User: How can a binder grip an exposed hydrophobic patch bordered by both positive and negative charges? The target is an autophagy-related protein from Ananas comosus, and the binder is a 94-residue minibinder.

Target: MRQMLPFKEEFTFEERLQESKDILAKYPDRVPVVVERFSRTDLPEMEKRKFLVPCDMTVGQFIHILRSRLHLPSGKALFIFIQDTLPQTASIMDSMYQQYKDEDGFLYMCYSSEKTFG

Starting binder: NKEEKEEKEIAEDLFLIAIKVFSKKEMKKIIKILDKIEDILLNRLFAEPEEKEEEKGVKEETEEEERKRKRLQKILIIVAILKEKFEEYLKKNQ

The two are predicted to dock like this:
């Protein structure tokens, strides 16, 4: 089974910055998000990691989509982290983007079955 | 949020009806159908940049396009929640 390289290791900063600028210029009503698996979790790897998320979607709504893509039953724990913090599910994705976006213009999210990095 | 509550309620209502009407075999088939619907909606709403960038520059939505997009988003979220409920049900009831 081949493990995918972290997005920041697969692409240079300049490549990521140019891509996010192009995305934002073309799709001003979307936020570019990269979702990656925490290396020590028992959760499956996601088939796609890059999403252009509607600005007005809540974190909670996006989490439902992520749970569905991972085929997680409603009882299975899924925690989403942005810069080691758990965002409020009522938060709007655009707000999370503006507050936490990386210098390369992408918002990075990490998922785990456990509430702590540890 | 009010929209998310509504989406959860609709998904719960559909799920409760489905478990009374369909067998476990039929539910597995329903999950596959929901998976396909989800894929279609994701491609339409969460377009990957490379496929759409070839056509045009900046694209702003009309009011009608925004209304349609929000309806499709609601459907997508309901489908995602419903799929999750079916998967949990089948896991518990083998």

Reply: It must cover nonpolar surface while giving nearby polar groups suitable partners. All structures and binding effects here are computed, and none has been checked by experiment. The best design so far serves as the parent sequence.

User: Binder Asp35 forms a salt bridge with target Arg69, and binder Glu61 lies near target Asp29. Do the replacements D35E and E61Y undermine the parent sequence?

Reply: No, predicted binding keeps pace, and the parent stays. Glu35 only grazes target His71, and Tyr61 brushes target Asp29 and Arg30. Relieved repulsion may offset the lost bridge.

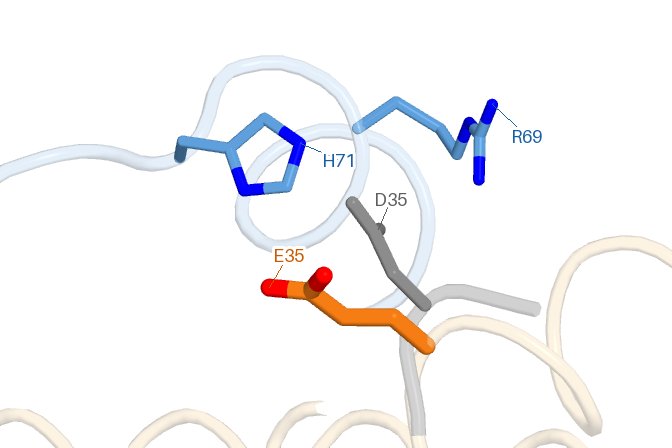
D35E with target Arg69 and His71, showing the old side chain in gray, the new in orange and target residues in blue. Each close-up shows one of several predicted models, with close polar atoms joined by dashes; the text follows the consensus of the predictions, so the two can differ.

User: Binder Leu45 hydrogen-bonds through its backbone to target Arg30, while Val58 touches target Pro28. Would L45I with V58P bind weaker or stronger?

Reply: Stronger, the prediction says, so both carry forward. The old contacts persist, Ile45 adds packing on target Pro54, and binder Lys59 settles against target Lys26 and Tyr27. Proline may steady that loop.

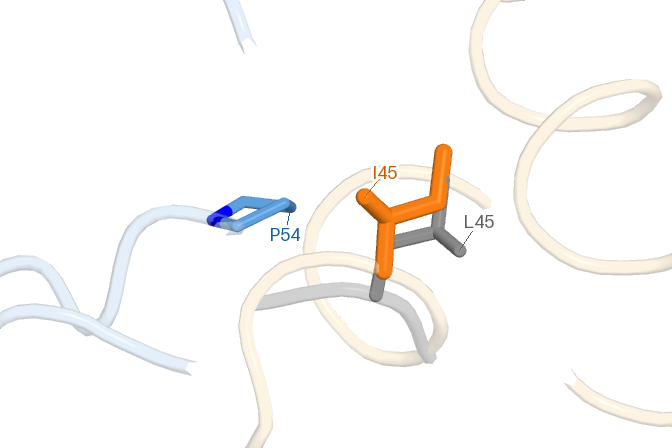
L45I with target Pro54.

User: Binder Arg69 bridges to target Asp56 and touches Pro54; binder Glu88 grazes target Ser74. Which binds more tightly, R69K with E88Q or the parent?

Reply: The parent, by a wide predicted margin. Lys69 pairs with target Asp29 instead, Gln88 still grazes Ser74, and binder Lys59 loses its contacts. Arginine's broad guanidinium may suit Asp56 better.

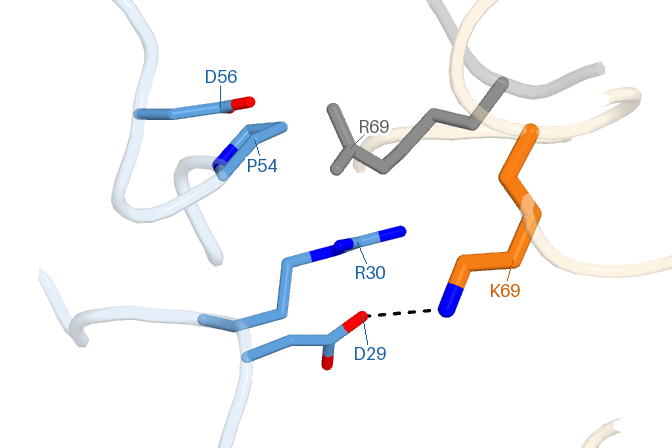
R69K with target Asp29, Arg30, Pro54 and Asp56.

User: Binder Glu38 engages target Ser68 and Arg69, Lys59 meets target Lys26 and Tyr27, and Gln73 touches target Met57. Do E38W, K59H and Q73F undermine this?

Reply: Yes, predicted binding falls sharply. No reliable bound arrangement emerges, so contacts cannot explain the loss.

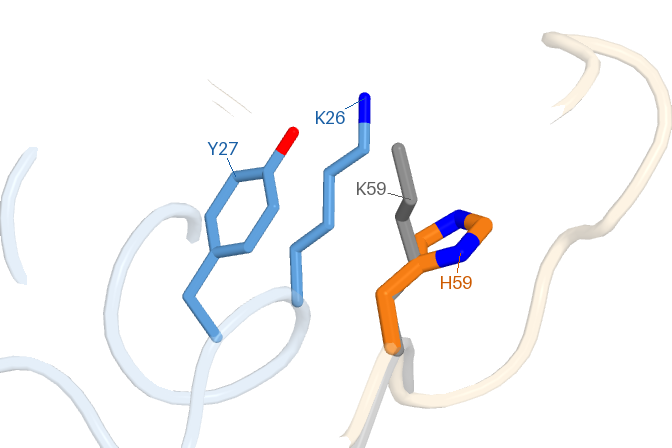
K59H with target Lys26 and Tyr27.

User: Binder Ala47 touches target Tyr27 and Leu52, and Pro58 rests on target Pro28. Would A47Q with P58V weaken or strengthen binding?

Reply: Probably neither; the predictions are roughly equal, and the parent stays. Gln47 keeps only Tyr27, and Val58 keeps Pro28, suggesting proline is dispensable at 58.

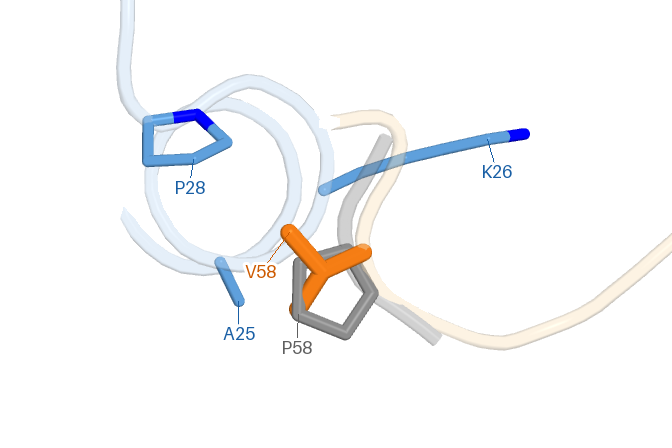
P58V with target Ala25, Lys26 and Pro28.

User: Binder Lys83 hydrogen-bonds to target Ser68. Compare K83R with the parent: which binds more tightly?

Reply: The parent is predicted to. Arg83 merely brushes target Ser68 and His71, perhaps because its larger head cannot adopt lysine's bonding geometry.

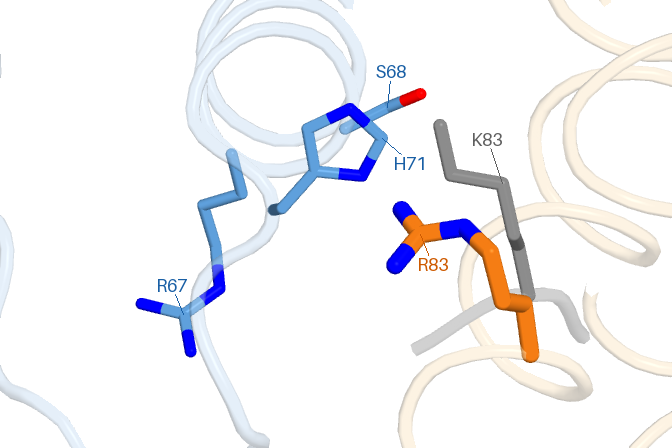
K83R with target Arg67, Ser68 and His71.

User: Binder Lys59 lies against target Lys26 and Tyr27, and Leu76 touches target Ile65. Do K59V and L76F undermine that fit?

Reply: No, they build on it in the prediction and join the parent. Val59 keeps a backbone bond to Lys26 without the charge repulsion, while Phe76 spreads across target His64, Ile65 and Ser68. Either could outweigh the salt bridges that binder Glu38 and Asp39 lose.

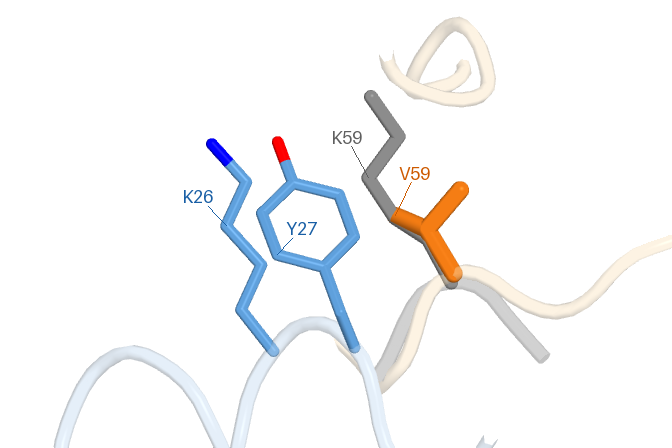
K59V with target Lys26 and Tyr27.

User: Binder Arg69 still holds target Asp56 and Pro54, and Glu88 touches target Ser74. Would R69Y with E88Q bind weaker or stronger?

Reply: Much weaker, most likely; the modeled complex is too uncertain to read. Tyrosine cannot form the salt bridge, but both variants removing binder Arg69 also carry E88Q, so the cause remains unresolved.

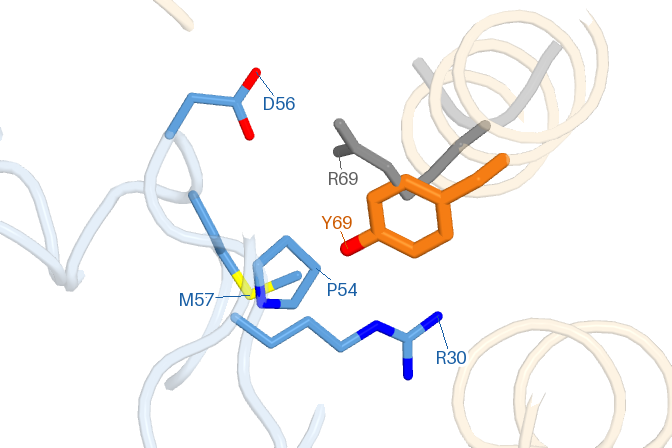
R69Y with target Arg30, Pro54, Asp56 and Met57.

User: Binder Glu60 rests on target Pro28. Which binds more tightly, E60D or the parent?

Reply: The parent, by prediction. Asp60 has no lasting target contact, and its shorter side chain may simply fall out of reach.

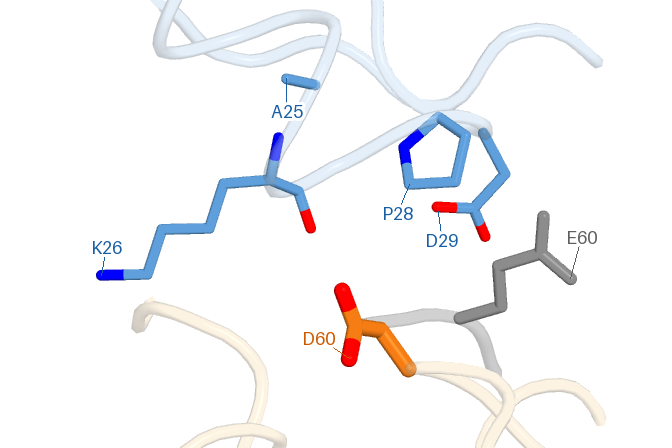
E60D with target Ala25, Lys26, Pro28 and Asp29.

User: Binder Glu53 has no stable partner, Glu60 touches target Pro28, and Lys70 bridges to target Asp56. Do E53A, E60K and K70Q undermine the parent?

Reply: No, predicted binding improves, and all three are kept. Lys60 grazes target Asp29, Gln70 hydrogen-bonds to Asp56, and the backbones of binder Ala53, Glu55 and Gly57 bond to target Lys26. A better seated loop may explain the gain.

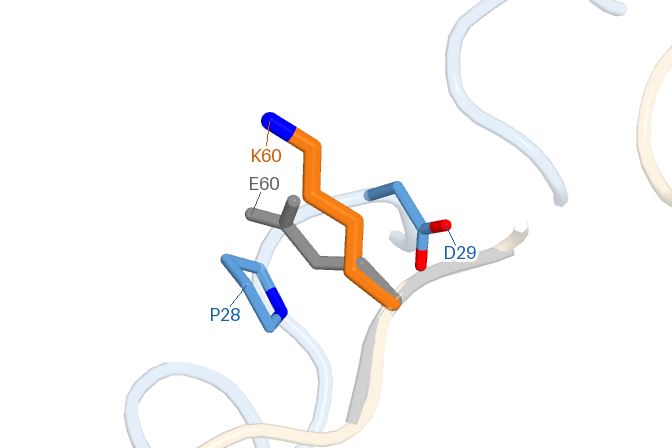
E60K with target Pro28 and Asp29.

User: Binder Asn1 brushes target Thr58 and Ala90, Leu42 touches target Ile65 and Arg69, and Phe76 covers target His64, Ile65 and Ser68. Would N1S, L42E and F76V bind weaker or stronger?

Reply: Far weaker, the modeling suggests. Ser1 disengages, Glu42 bridges to target Arg69, and Val76 reaches only Ile65. Lost aromatic coverage may contribute, though the loop also loses bonds to target Lys26.

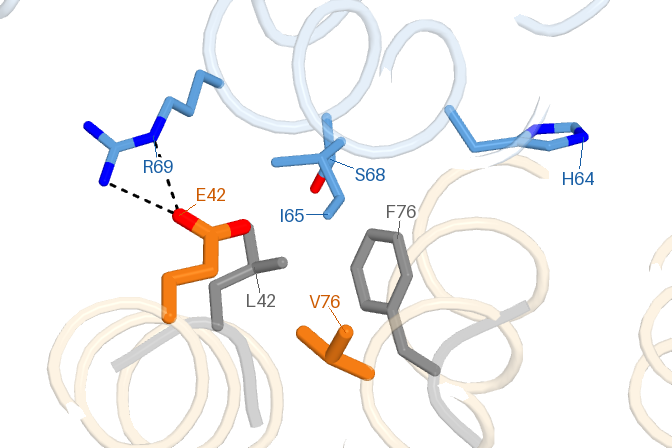
L42E and F76V with target His64, Ile65, Ser68 and Arg69.

User: Binder Glu38 bonds to target Ser68, Ala47 grazes target Arg30, and Phe76 covers that same patch. Which binds more tightly, the parent or a variant with E38L, A47G and F76W?

Reply: The parent, with a large predicted lead. Leu38 and Gly47 lose contact, while Trp76 keeps phenylalanine's partners. The missing hydrogen bond, a helix loosened by glycine or tryptophan's bulk could each be responsible.

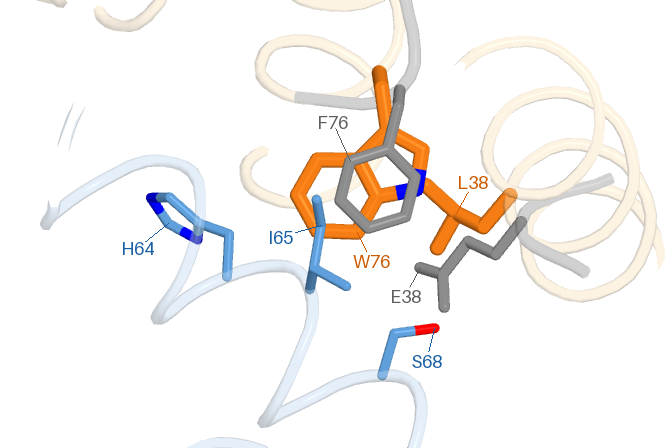
F76W and E38L with target His64, Ile65 and Ser68.

User: Binder Leu42 lies against target Ile65 and Arg69. Does L42D undermine that?

Reply: No, it builds on the parent's predicted binding and carries forward. Asp42 bridges to target Arg69, while binder Ile45 and Phe46 gain packing on target Pro54. A short acid apparently suits this charged edge. Glu42 also made the bridge, but its companion replacements prevent a fair comparison.

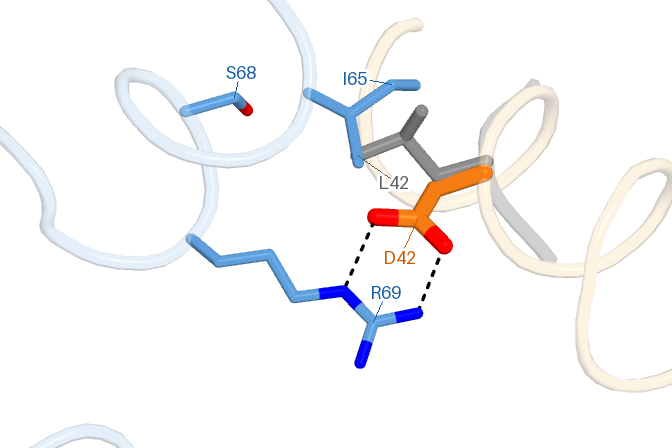
L42D with target Ile65, Ser68 and Arg69.

User: Binder Phe46 nestles among target Phe51, Leu52, Val53, Pro54, Met57, Phe62 and Ile65. Binder Glu84 bridges to target Arg67 and touches Ser74. Would F46L with E84D bind weaker or stronger?

Reply: Weaker, by prediction. Leu46 keeps only Phe51 and Ile65, and Asp84 loses the bridge. Both may be too short.

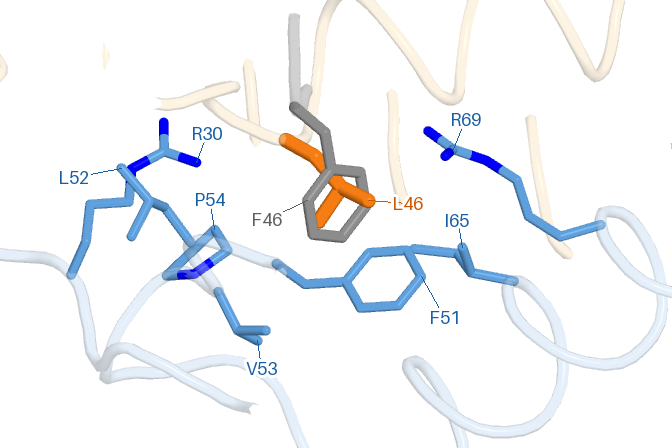
F46L with target Phe51, Leu52, Pro54 and Ile65.

User: Compare F46L alone, at that same pocket, with the parent. Which binds more tightly?

Reply: The parent, in the prediction. Leu46 again reaches only target Phe51 and Ile65, and binder Ile45 loses its contacts. This replacement is costly by itself, probably because leucine underfills the pocket.

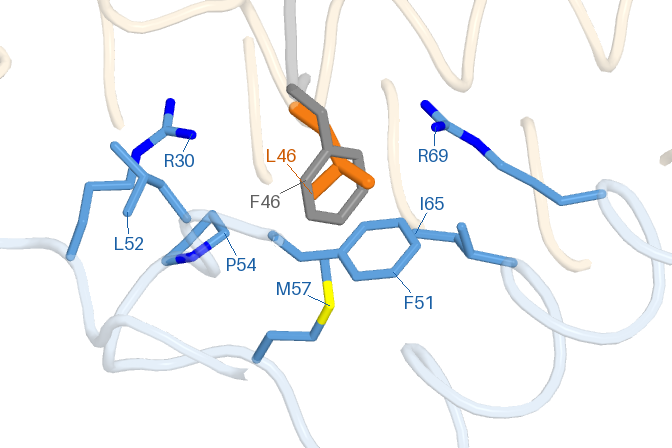
F46L with target Phe51, Pro54, Met57 and Ile65.

User: Binder Lys85 has no stable target contact. Does K85F together with F46L undermine the parent?

Reply: Yes, predicted binding drops. Phe85 finds no partner, and Leu46, despite a backbone bond to target Arg30, still appears to underfill the pocket.

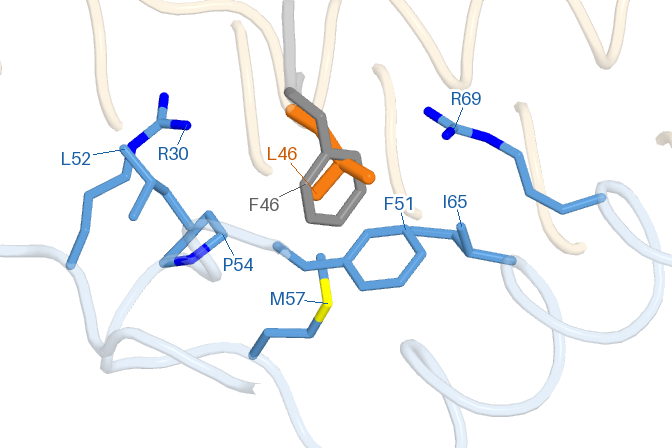
F46L with target Arg30, Phe51, Leu52 and Ile65.

User: Binder Glu38 bonds to target Ser68, Ile45 meets target Arg30 and Pro54, and Glu87 grazes target Ser74. Would E38D, I45V and E87K bind weaker or stronger?

Reply: Much weaker, according to the prediction. Yet Asp38 and Val45 keep those partners, and Lys87 makes only glancing contacts. Binder Phe46 loses target Leu52, but the contacts hardly explain so large a drop.

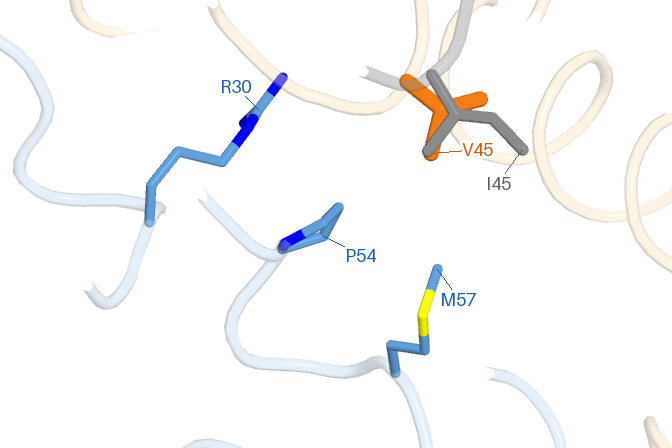
I45V with target Arg30, Pro54 and Met57.

User: Binder Asn1 bonds to target Thr89, Glu48 has no stable partner, and Ile77 touches target Gln61 and His64. Which binds more tightly, the parent or a variant with N1S, E48P and I77V?

Reply: Neither; their predictions look equivalent, so the parent stays. Ser1 loses its bond, Pro48 meets target Tyr27, and Val77 keeps both partners. Gains and losses may cancel.

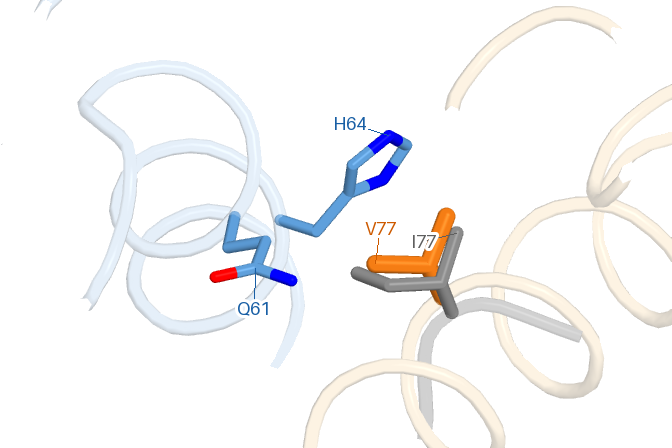
I77V with target Gln61 and His64.

User: Which design is best overall, and what does this target want?

Reply: The best carries L42D, L45I, E53A, V58P, K59V, E60K, K70Q and L76F. It is predicted to bind far better than the start, with a confidently modeled interface.

Final binder: NKEEKEEKEIAEDLFLIAIKVFSKKEMKKIIKILDKIEDILDNRIFAEPEEKAEEKGPVKETEEEERKRQRLQKIFIIVAILKEKFEEYLKKNQ

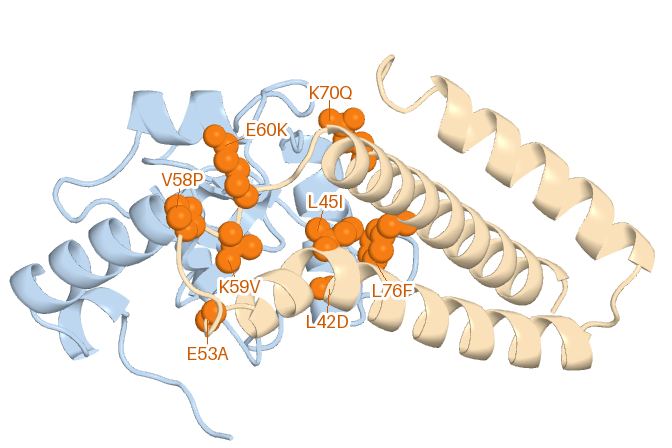
The final complex, with the target pale blue, the binder pale orange and side chains differing from the start as orange spheres.

The predictions favor binder Phe46 filling the hydrophobic pocket and Asp42 pairing with target Arg69, both supported by single replacements. Evidence from combined replacements also favors binder Phe76 over target His64 and Ile65, Ile45 on target Pro54, and a loop whose backbone bonds to target Lys26. Around the rim, it points to keeping binder Arg69 opposite target Asp56, Glu38 opposite target Ser68 and Glu84 opposite target Arg67.

The predictions argue against leucine at binder position 46, aspartate at 60 and arginine at 83. Even replacements that preserve charge or hydrophobicity can lose the reach and shape this surface appears to need.